The target is a bacterial acetyltransferase, or possibly one domain of it, and the binder is a 121-residue nanobody.

Target sequence: MGEIERQLAERVRAACVQAALDAYEDAGLSGLCAEGRWEYTIGVLRRLDLEPLLAACAPEESGPEGRRPEGG

Starting nanobody: QVQLQESGGGLVQPGGSLRLSCAASGRSIRNSLASWFRQAPGKEREFVAVASSGNGFRFYADSVQGRFTVSRDDAKNTVYLQMNSLKPEDTAVYYCAIYYTGRSRDREPYWGQGTQVTVSS

Predicted starting complex, target first:
């Protein structure tokens, strides 16, 4: 498995764990019982936006890296 | 830093309907859980319903399930509670509350002043 893929997998796991911890706490503070907290947390995970994670680990497009090492 | 103003309360006959609104100002209600609570005289405040920002999550107390519908319009910065098939036991002051979540989190919810709902003949 390549380095970029491994880094992405680790970032996804970390993001999921953090999102779950935050969601469960937020739901409890908003007044939800345990069943509601679980349902809310799962909903948050199902809708977790992966684009920021993909962008952080993606290879450079036509931007800085593709232009930065100038061919001499 | 968000101010909440409830409206739409009043006197209604059993079986009737009311729509409560909670208008927020000072801060967007995006990235929040918007809840409705109610408190009858001499009783503890109780949870009624909650709606999340953006993902359609809704959750209701058993006593109102099937009769009340919570919704929100984040573009108008407003939360709603549609109350149908009202019963005398629904009589209470209804409060909206906003709890910001995730990276927007504050350590405490923000509360409105409440609006009275009275269900009586």
């Amino acid at each position: 498995m390549g380095e970029i893929e491994r880094q992405l997998a680790e970032r996804v796991r970390a993001a999921c764990v953090q999102a779950a911890l935050d969601a469960y706490e937020d739901a409890g503070l908003s007044g939800l019982c345990a069943e509601g907290r679980w349902e809310y947390t799962i909903g948050v995970l199902r809708r977790l936006d992966l684009e920021p994670l993909l962008a952080a680990c993606a290879p450079e497009e036509s931007g800085p890296e593709g232009r930065r090492p100038e061919g001499g | 830093q968000v101010q909440l103003q409830e409206s739409g309360g009043g006197l209604v006959q059993p079986g009737g309907s009311l729509r409560l609104s909670c208008a927020a100002s000072g801060r967007s209600i995006r990235n929040s859980l918007a809840s409705w609570f109610r408190q009858a005289p001499g009783k503890e405040r109780e949870f009624v319903a909650v709606a999340s920002s953006g993902n359609g999550f809704r959750f209701y107390a058993d006593s109102v399930q099937g009769r009340f519908t919570v919704s929100r319009d984040d573009a108008k910065n407003t939360v709603y509670l549609q109350m149908n098939s009202l019963k005398p036991e629904d009589t209470a002051v209804y409060y909206c509350a906003i709890y910001y979540t995730g990276r927007s989190r504050d350590r405490e919810p923000y509360w409105g002043q409440g609006t009275q709902v009275t269900v009586s003949s």

Residues are numbered sequentially along each chain, not by an antibody scheme. All structures and outcomes here come from computation, and none from experiment.

The starting design sits against two target helices and the loop between them. From CDR1, Leu33 rests on target Asp26, Ser30 and Tyr40, while Ser35 hydrogen-bonds to the backbone of target Ser30. Framework Phe47 and CDR2's Val50, Phe57 and Phe59 surround Leu32 in the target loop. From CDR3, Tyr99, Thr101, Gly102 and Arg105 gather at target Asp26. Each round modifies the best design so far, the incumbent.

## Round 1

The binder with Phe57 to Tyr is predicted to underperform the incumbent. In CDR2, Phe57 lies against target Leu32, Glu39 and Tyr40, whereas the variant cannot be placed reliably. The added hydroxyl may be hard to accommodate there. Phe57 stays.

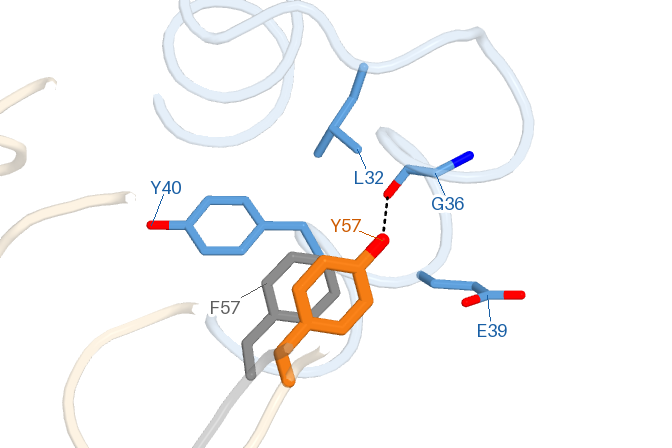
Phe57 to Tyr near target Leu32, Glu39 and Tyr40, with the old side chain gray, the new one orange and target residues blue. The close-ups each come from a single predicted structure, whose polar contacts are dashed; some don't hold up in repeat predictions, and the text doesn't count them.

## Round 2

Phe59 to Trp, compared with the incumbent, is predicted to enhance affinity. This CDR2 position keeps target Leu32, Gly36 and Glu39 and trades Cys33 for Glu35, while framework Phe37 gains contact with target Ser30. The broader ring probably covers more of the helix surface that glycine leaves open. Trp59 is carried forward.

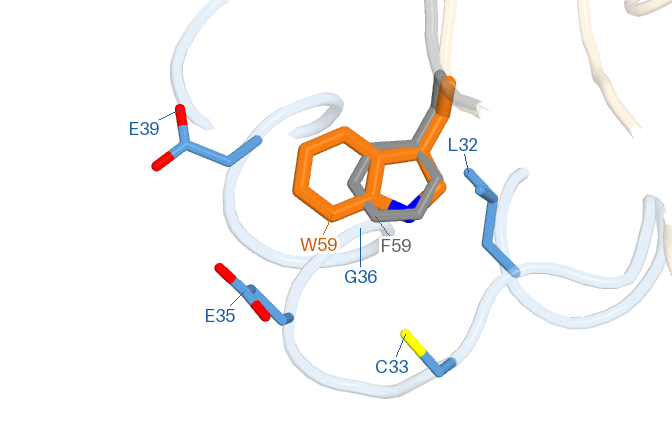
Phe59 to Trp beside target Leu32, Glu35, Gly36 and Glu39.

## Round 3

When Gly54 to Asp and Thr101 to His are applied, binding should persist about unchanged. In CDR2, Gly54 grazes target Arg47, but Asp54 forms no lasting contact despite its complementary charge. In CDR3, His101 still lies against target Asp26 and adds a hydrogen bond, with no evident net benefit. Neither is kept.

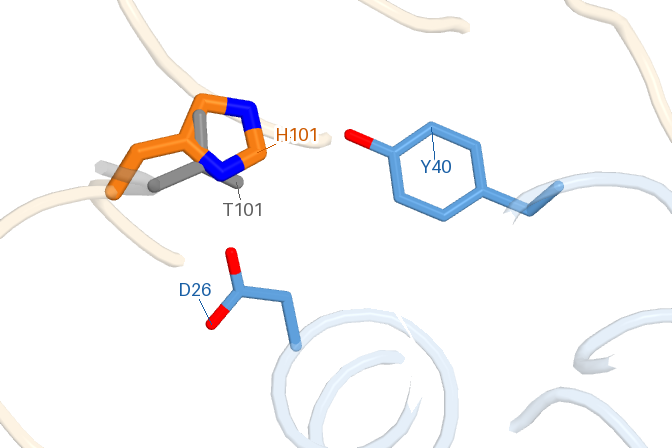
Thr101 to His near target Asp26 and Tyr40.

## Round 4

Ser35 to Gly with Thr101 to Asn is likely a large setback. Ser35 bonds to the backbone of target Ser30 and Thr101 touches target Asp26, but the variant has no dependable pose. Glycine removes the bonding hydroxyl, a plausible cause, though Asn101 may contribute. The incumbent stands.

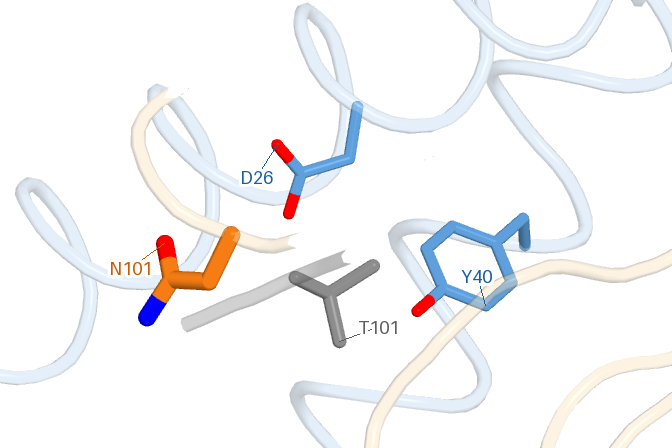
Thr101 to Asn near target Asp26 and Tyr40, with the variant laid onto the earlier pose.

## Round 5

Model output for Tyr99 to Glu with Arg105 to Tyr: severely impaired binding. Tyr99 hydrogen-bonds to target Asp26 and leans on target Leu29. The variant sits differently, with Glu99 only brushing target Arg11, Pro52 and Leu53. Position 105 has no stable contact in either design, so I suspect repulsion between Glu99 and the acidic target helix. Both replacements are dropped.

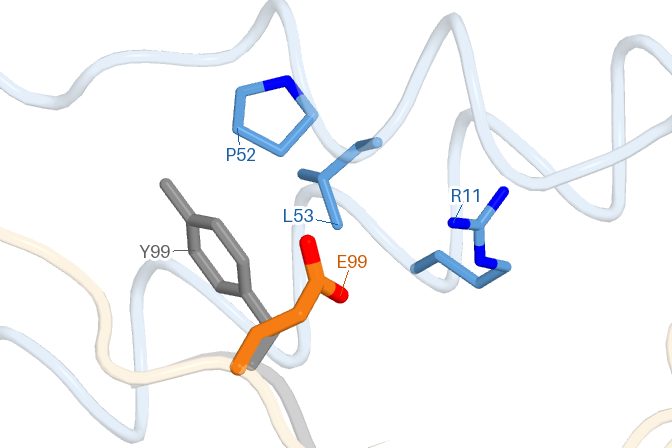
Tyr99 to Glu near target Arg11, Pro52 and Leu53, with the old binder laid onto the new pose.

## Round 6

My guess is that Asn55 to Ser with Thr101 to Val strengthens binding. In CDR2, Ser55 keeps the contact with target Arg47 and adds a hydrogen bond. Val101 lies on target Asp26 as threonine did, with a methyl in place of the hydroxyl. Either could account for the gain, and both join the incumbent.

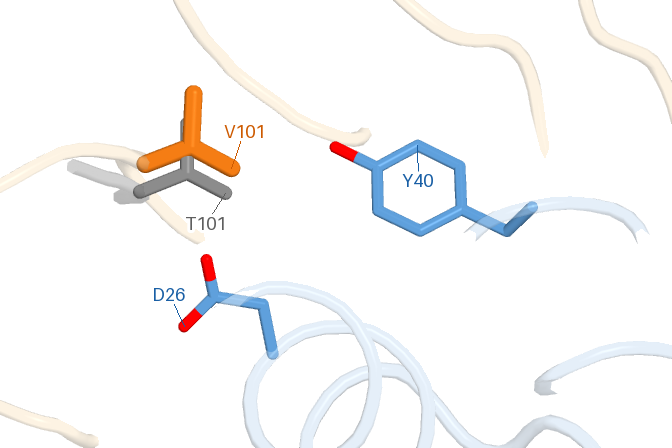
Thr101 to Val near target Asp26 and Tyr40.

## Round 7

The binder with Trp59 to Ala is expected to fall far short of the incumbent. Tryptophan spans target Leu32, Glu35, Gly36 and Glu39, while alanine scarcely reaches Leu32. The lost surface is the likely cause, and Trp59 stays.

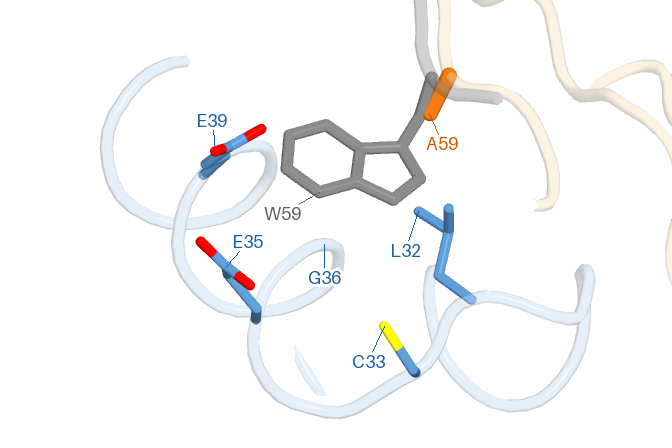
Trp59 to Ala beside target Leu32, Glu35, Gly36 and Glu39.

## Round 8

Ser52 to Ala is predicted to roughly preserve the incumbent's affinity. Both side chains at this CDR2 position only skim target Tyr40, so the hydroxyl seems to contribute little. Ser52 is retained.

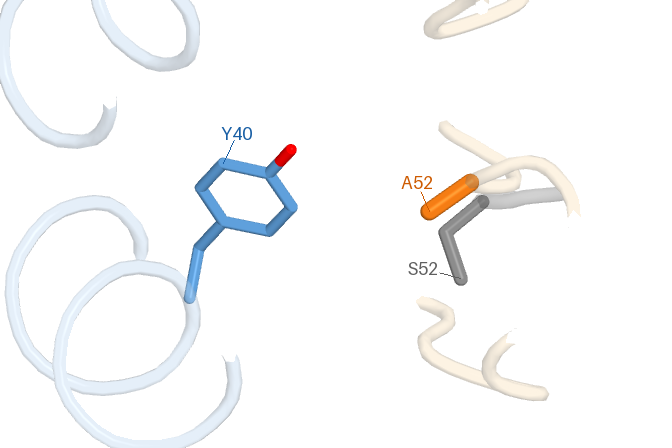
Ser52 to Ala near target Tyr40.

## Round 9

When Arg30 to Ser is applied in the binder's CDR1, binding should stay much the same. Neither residue holds a contact with the target, which probably explains why losing the charge matters so little. The incumbent is unchanged.

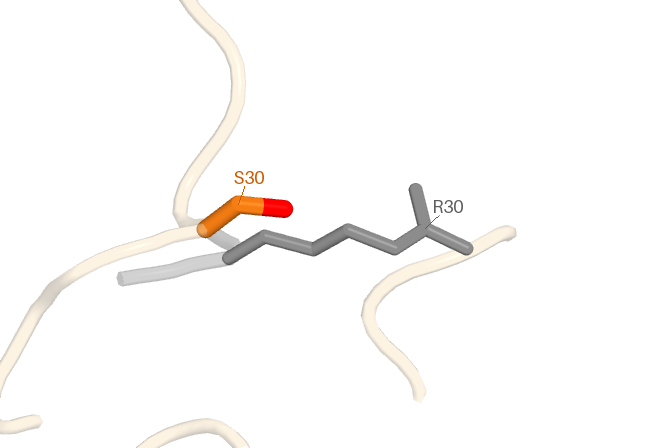
Binder Arg30 to Ser, with no target residue close enough to draw.

## Round 10

Ser55 to Asn with Trp59 to Phe is likely a major step back. Asn55 lets go of target Arg47, although Phe59 touches everything tryptophan did, plus target Cys33. These reversions leave Val101 as the only change from the start, suggesting that it cannot sustain the gains alone. Ser55 and Trp59 remain.

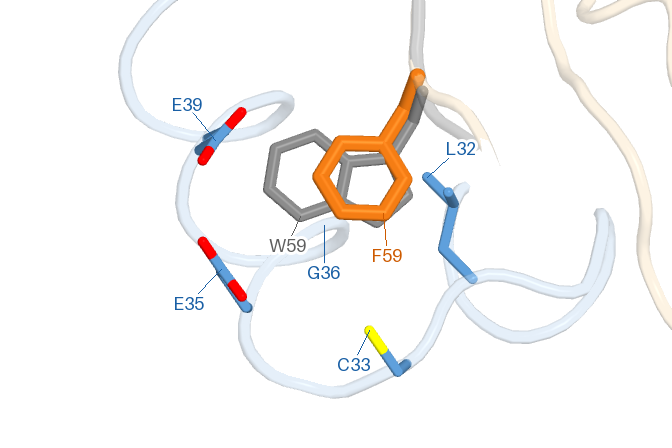
Trp59 to Phe beside target Leu32, Cys33, Glu35, Gly36 and Glu39.

## Round 11

Model output for Arg103 to Leu: essentially unaltered binding. This CDR3 position has no persistent target contact with either side chain, so its chemistry appears to matter little. The replacement is not adopted in this round.

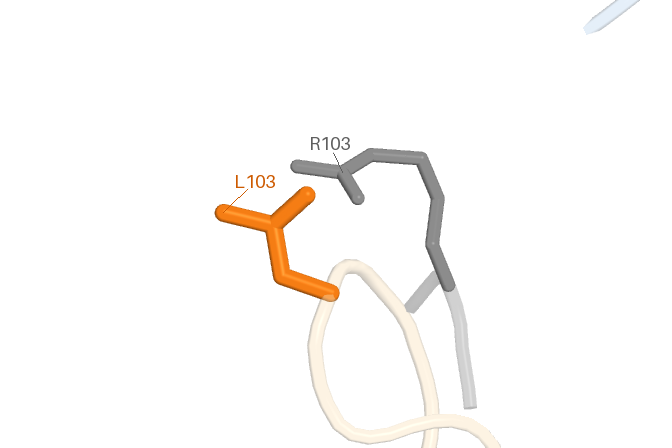
Arg103 to Leu, with no target residue close enough to draw.

## Round 12

My guess is that Tyr99 to Val with Arg103 to Leu tightens binding. Val99 gives up the hydrogen bond to target Asp26 but still nestles against Asp26 and Leu29. Leu103 remains out of contact and was neutral alone, so valine is the probable source of the gain. A compact nonpolar group may fit this helix face better than a ring. Both are carried forward.

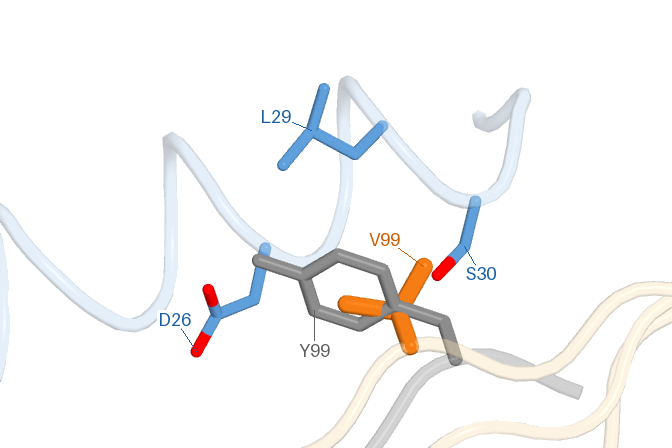
Tyr99 to Val beside target Asp26, Leu29 and Ser30.

## Round 13

The binder with Leu33 to Phe and Val101 to Ile is predicted to trail the incumbent badly. Phe33 adds target Ala27 to leucine's contacts, but Ile101 only grazes target Asp26 and Tyr40. Binder Phe47, Ser55 and Val99 lose target Leu32, Arg47 and Asp26 respectively, although binder Arg107 gains a salt bridge to Asp26. The extra bulk may wedge the surfaces apart. Neither replacement is kept.

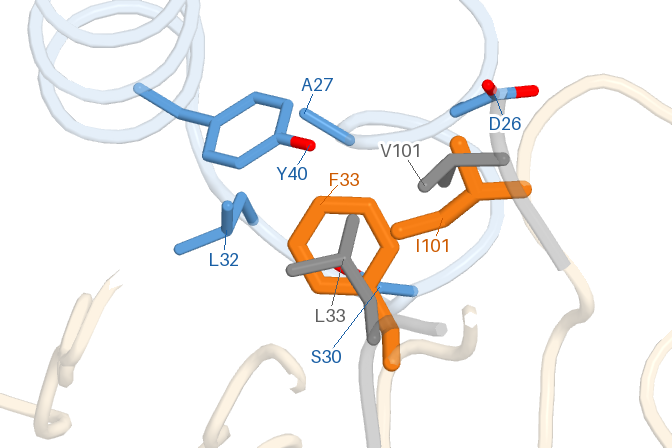
Leu33 to Phe and Val101 to Ile among target Asp26, Ala27, Ser30 and Tyr40.

## Round 14

Leu33 to Trp with Arg105 to Met, compared with the incumbent, is predicted to reduce affinity sharply. In the current incumbent, Arg105 forms salt bridges with target Glu25 and Asp26 and a hydrogen bond to the backbone of target Asp22. The variant finds no trustworthy pose. Methionine cannot make those bonds, and tryptophan may overfill leucine's place, so either could be responsible. Both are discarded.

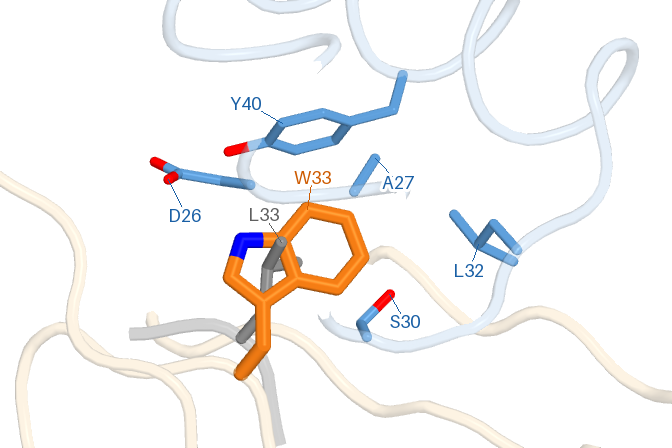
Leu33 to Trp among target Asp26, Ala27, Ser30 and Tyr40.

## Round 15

When Leu33 to Ile and Pro109 to Phe are applied, binding should weaken greatly. Ile33 keeps leucine's partners, but Phe109 in CDR3 hardly meets target Leu29, on which proline rests. Binder Arg105 loses its salt bridges, while binder Arg107 moves onto target Asp22 and Glu25. Removing proline may rearrange CDR3, though an effect of Ile33 cannot be excluded. The incumbent holds.

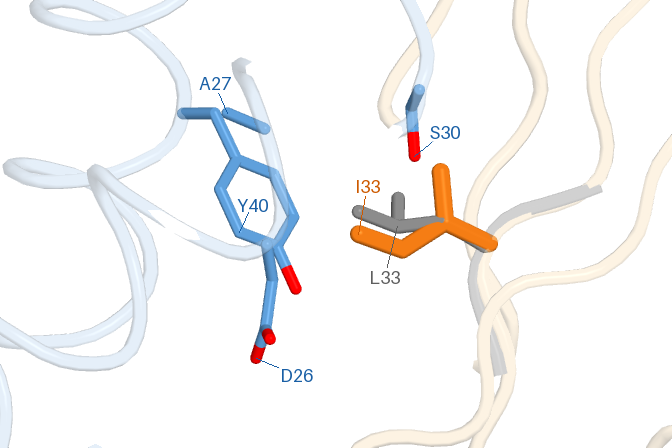
Leu33 to Ile among target Asp26, Ala27, Ser30 and Tyr40.

## Round 16

Val99 to Phe is likely a serious setback. The ring keeps target Leu29 but shifts from Asp26 to Ser30. It may be too bulky to sit as valine does, and it lacks the hydroxyl that let tyrosine bond to Asp26. Val99 stays.

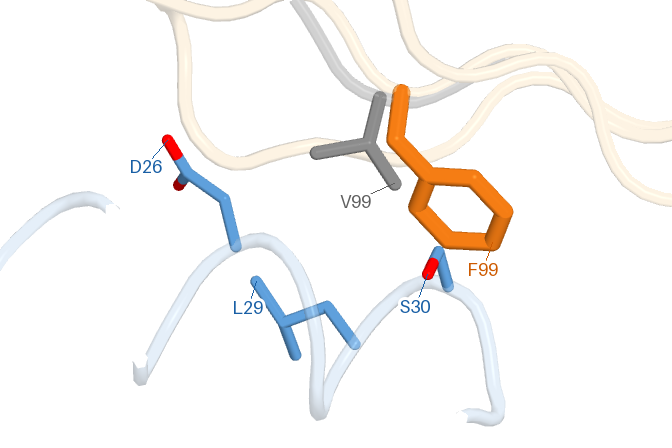
Val99 to Phe beside target Asp26, Leu29 and Ser30.

## Round 17

Model output for Ser52 to Ala, now on the updated incumbent: binding about unaltered. As in round 8, either residue makes only glancing contact with target Tyr40. Ser52 is left in place.

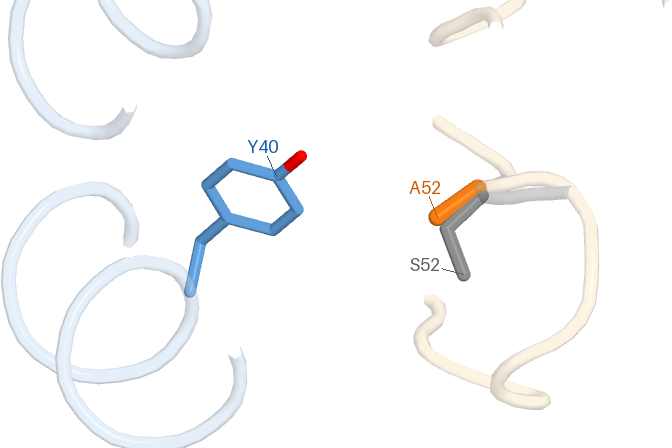
Ser52 to Ala near target Tyr40.

## What this target wants

The best design comes from round 12 and carries Asn55 to Ser, Phe59 to Trp, Tyr99 to Val, Thr101 to Val and Arg103 to Leu. It is predicted to bind far better than the start, with a confidently modelled interface.

Final nanobody: QVQLQESGGGLVQPGGSLRLSCAASGRSIRNSLASWFRQAPGKEREFVAVASSGSGFRWYADSVQGRFTVSRDDAKNTVYLQMNSLKPEDTAVYYCAIVYVGLSRDREPYWGQGTQVTVSS

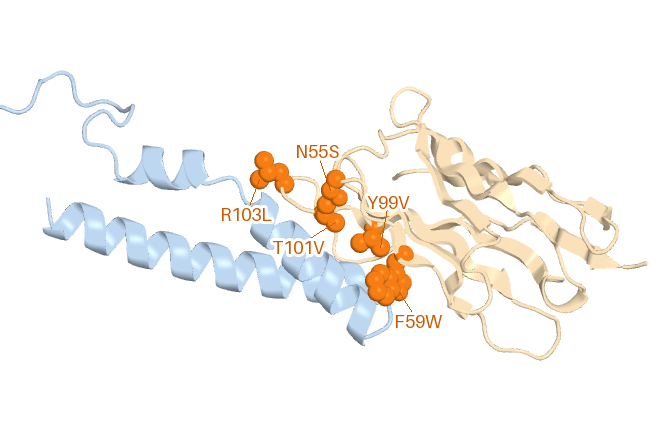
The final complex, with the target pale blue, the binder pale orange and side chains that differ from the start as orange spheres.

The predictions favor a hydrophobic cradle around target Leu32, built from binder Phe47, Val50, Phe57 and Trp59. Position 59 does best with a broad aromatic ring reaching over target Gly36, and position 57 prefers phenylalanine to tyrosine.

Along the target helix bearing Asp26 and Leu29, they favor compact nonpolar side chains: binder Leu33, Val99, Val101 and Pro109. Polar contacts complete the site, with binder Ser35 at the backbone of target Ser30, Ser55 at target Arg47, and Arg105 at the acidic patch of target Asp22, Glu25 and Asp26. Apart from Val99, support for these choices comes from contacts and paired replacements, so their individual contributions are uncertain.

The predictions argue against shrinking position 59, placing phenylalanine at 99 and, less certainly, putting an acid at 99 or extra bulk at 33 or 109. Binder positions 30, 52 and 103 seem indifferent to the replacements tried. An added hydrogen bond does not guarantee a predicted gain on this target, where close fit appears to matter more.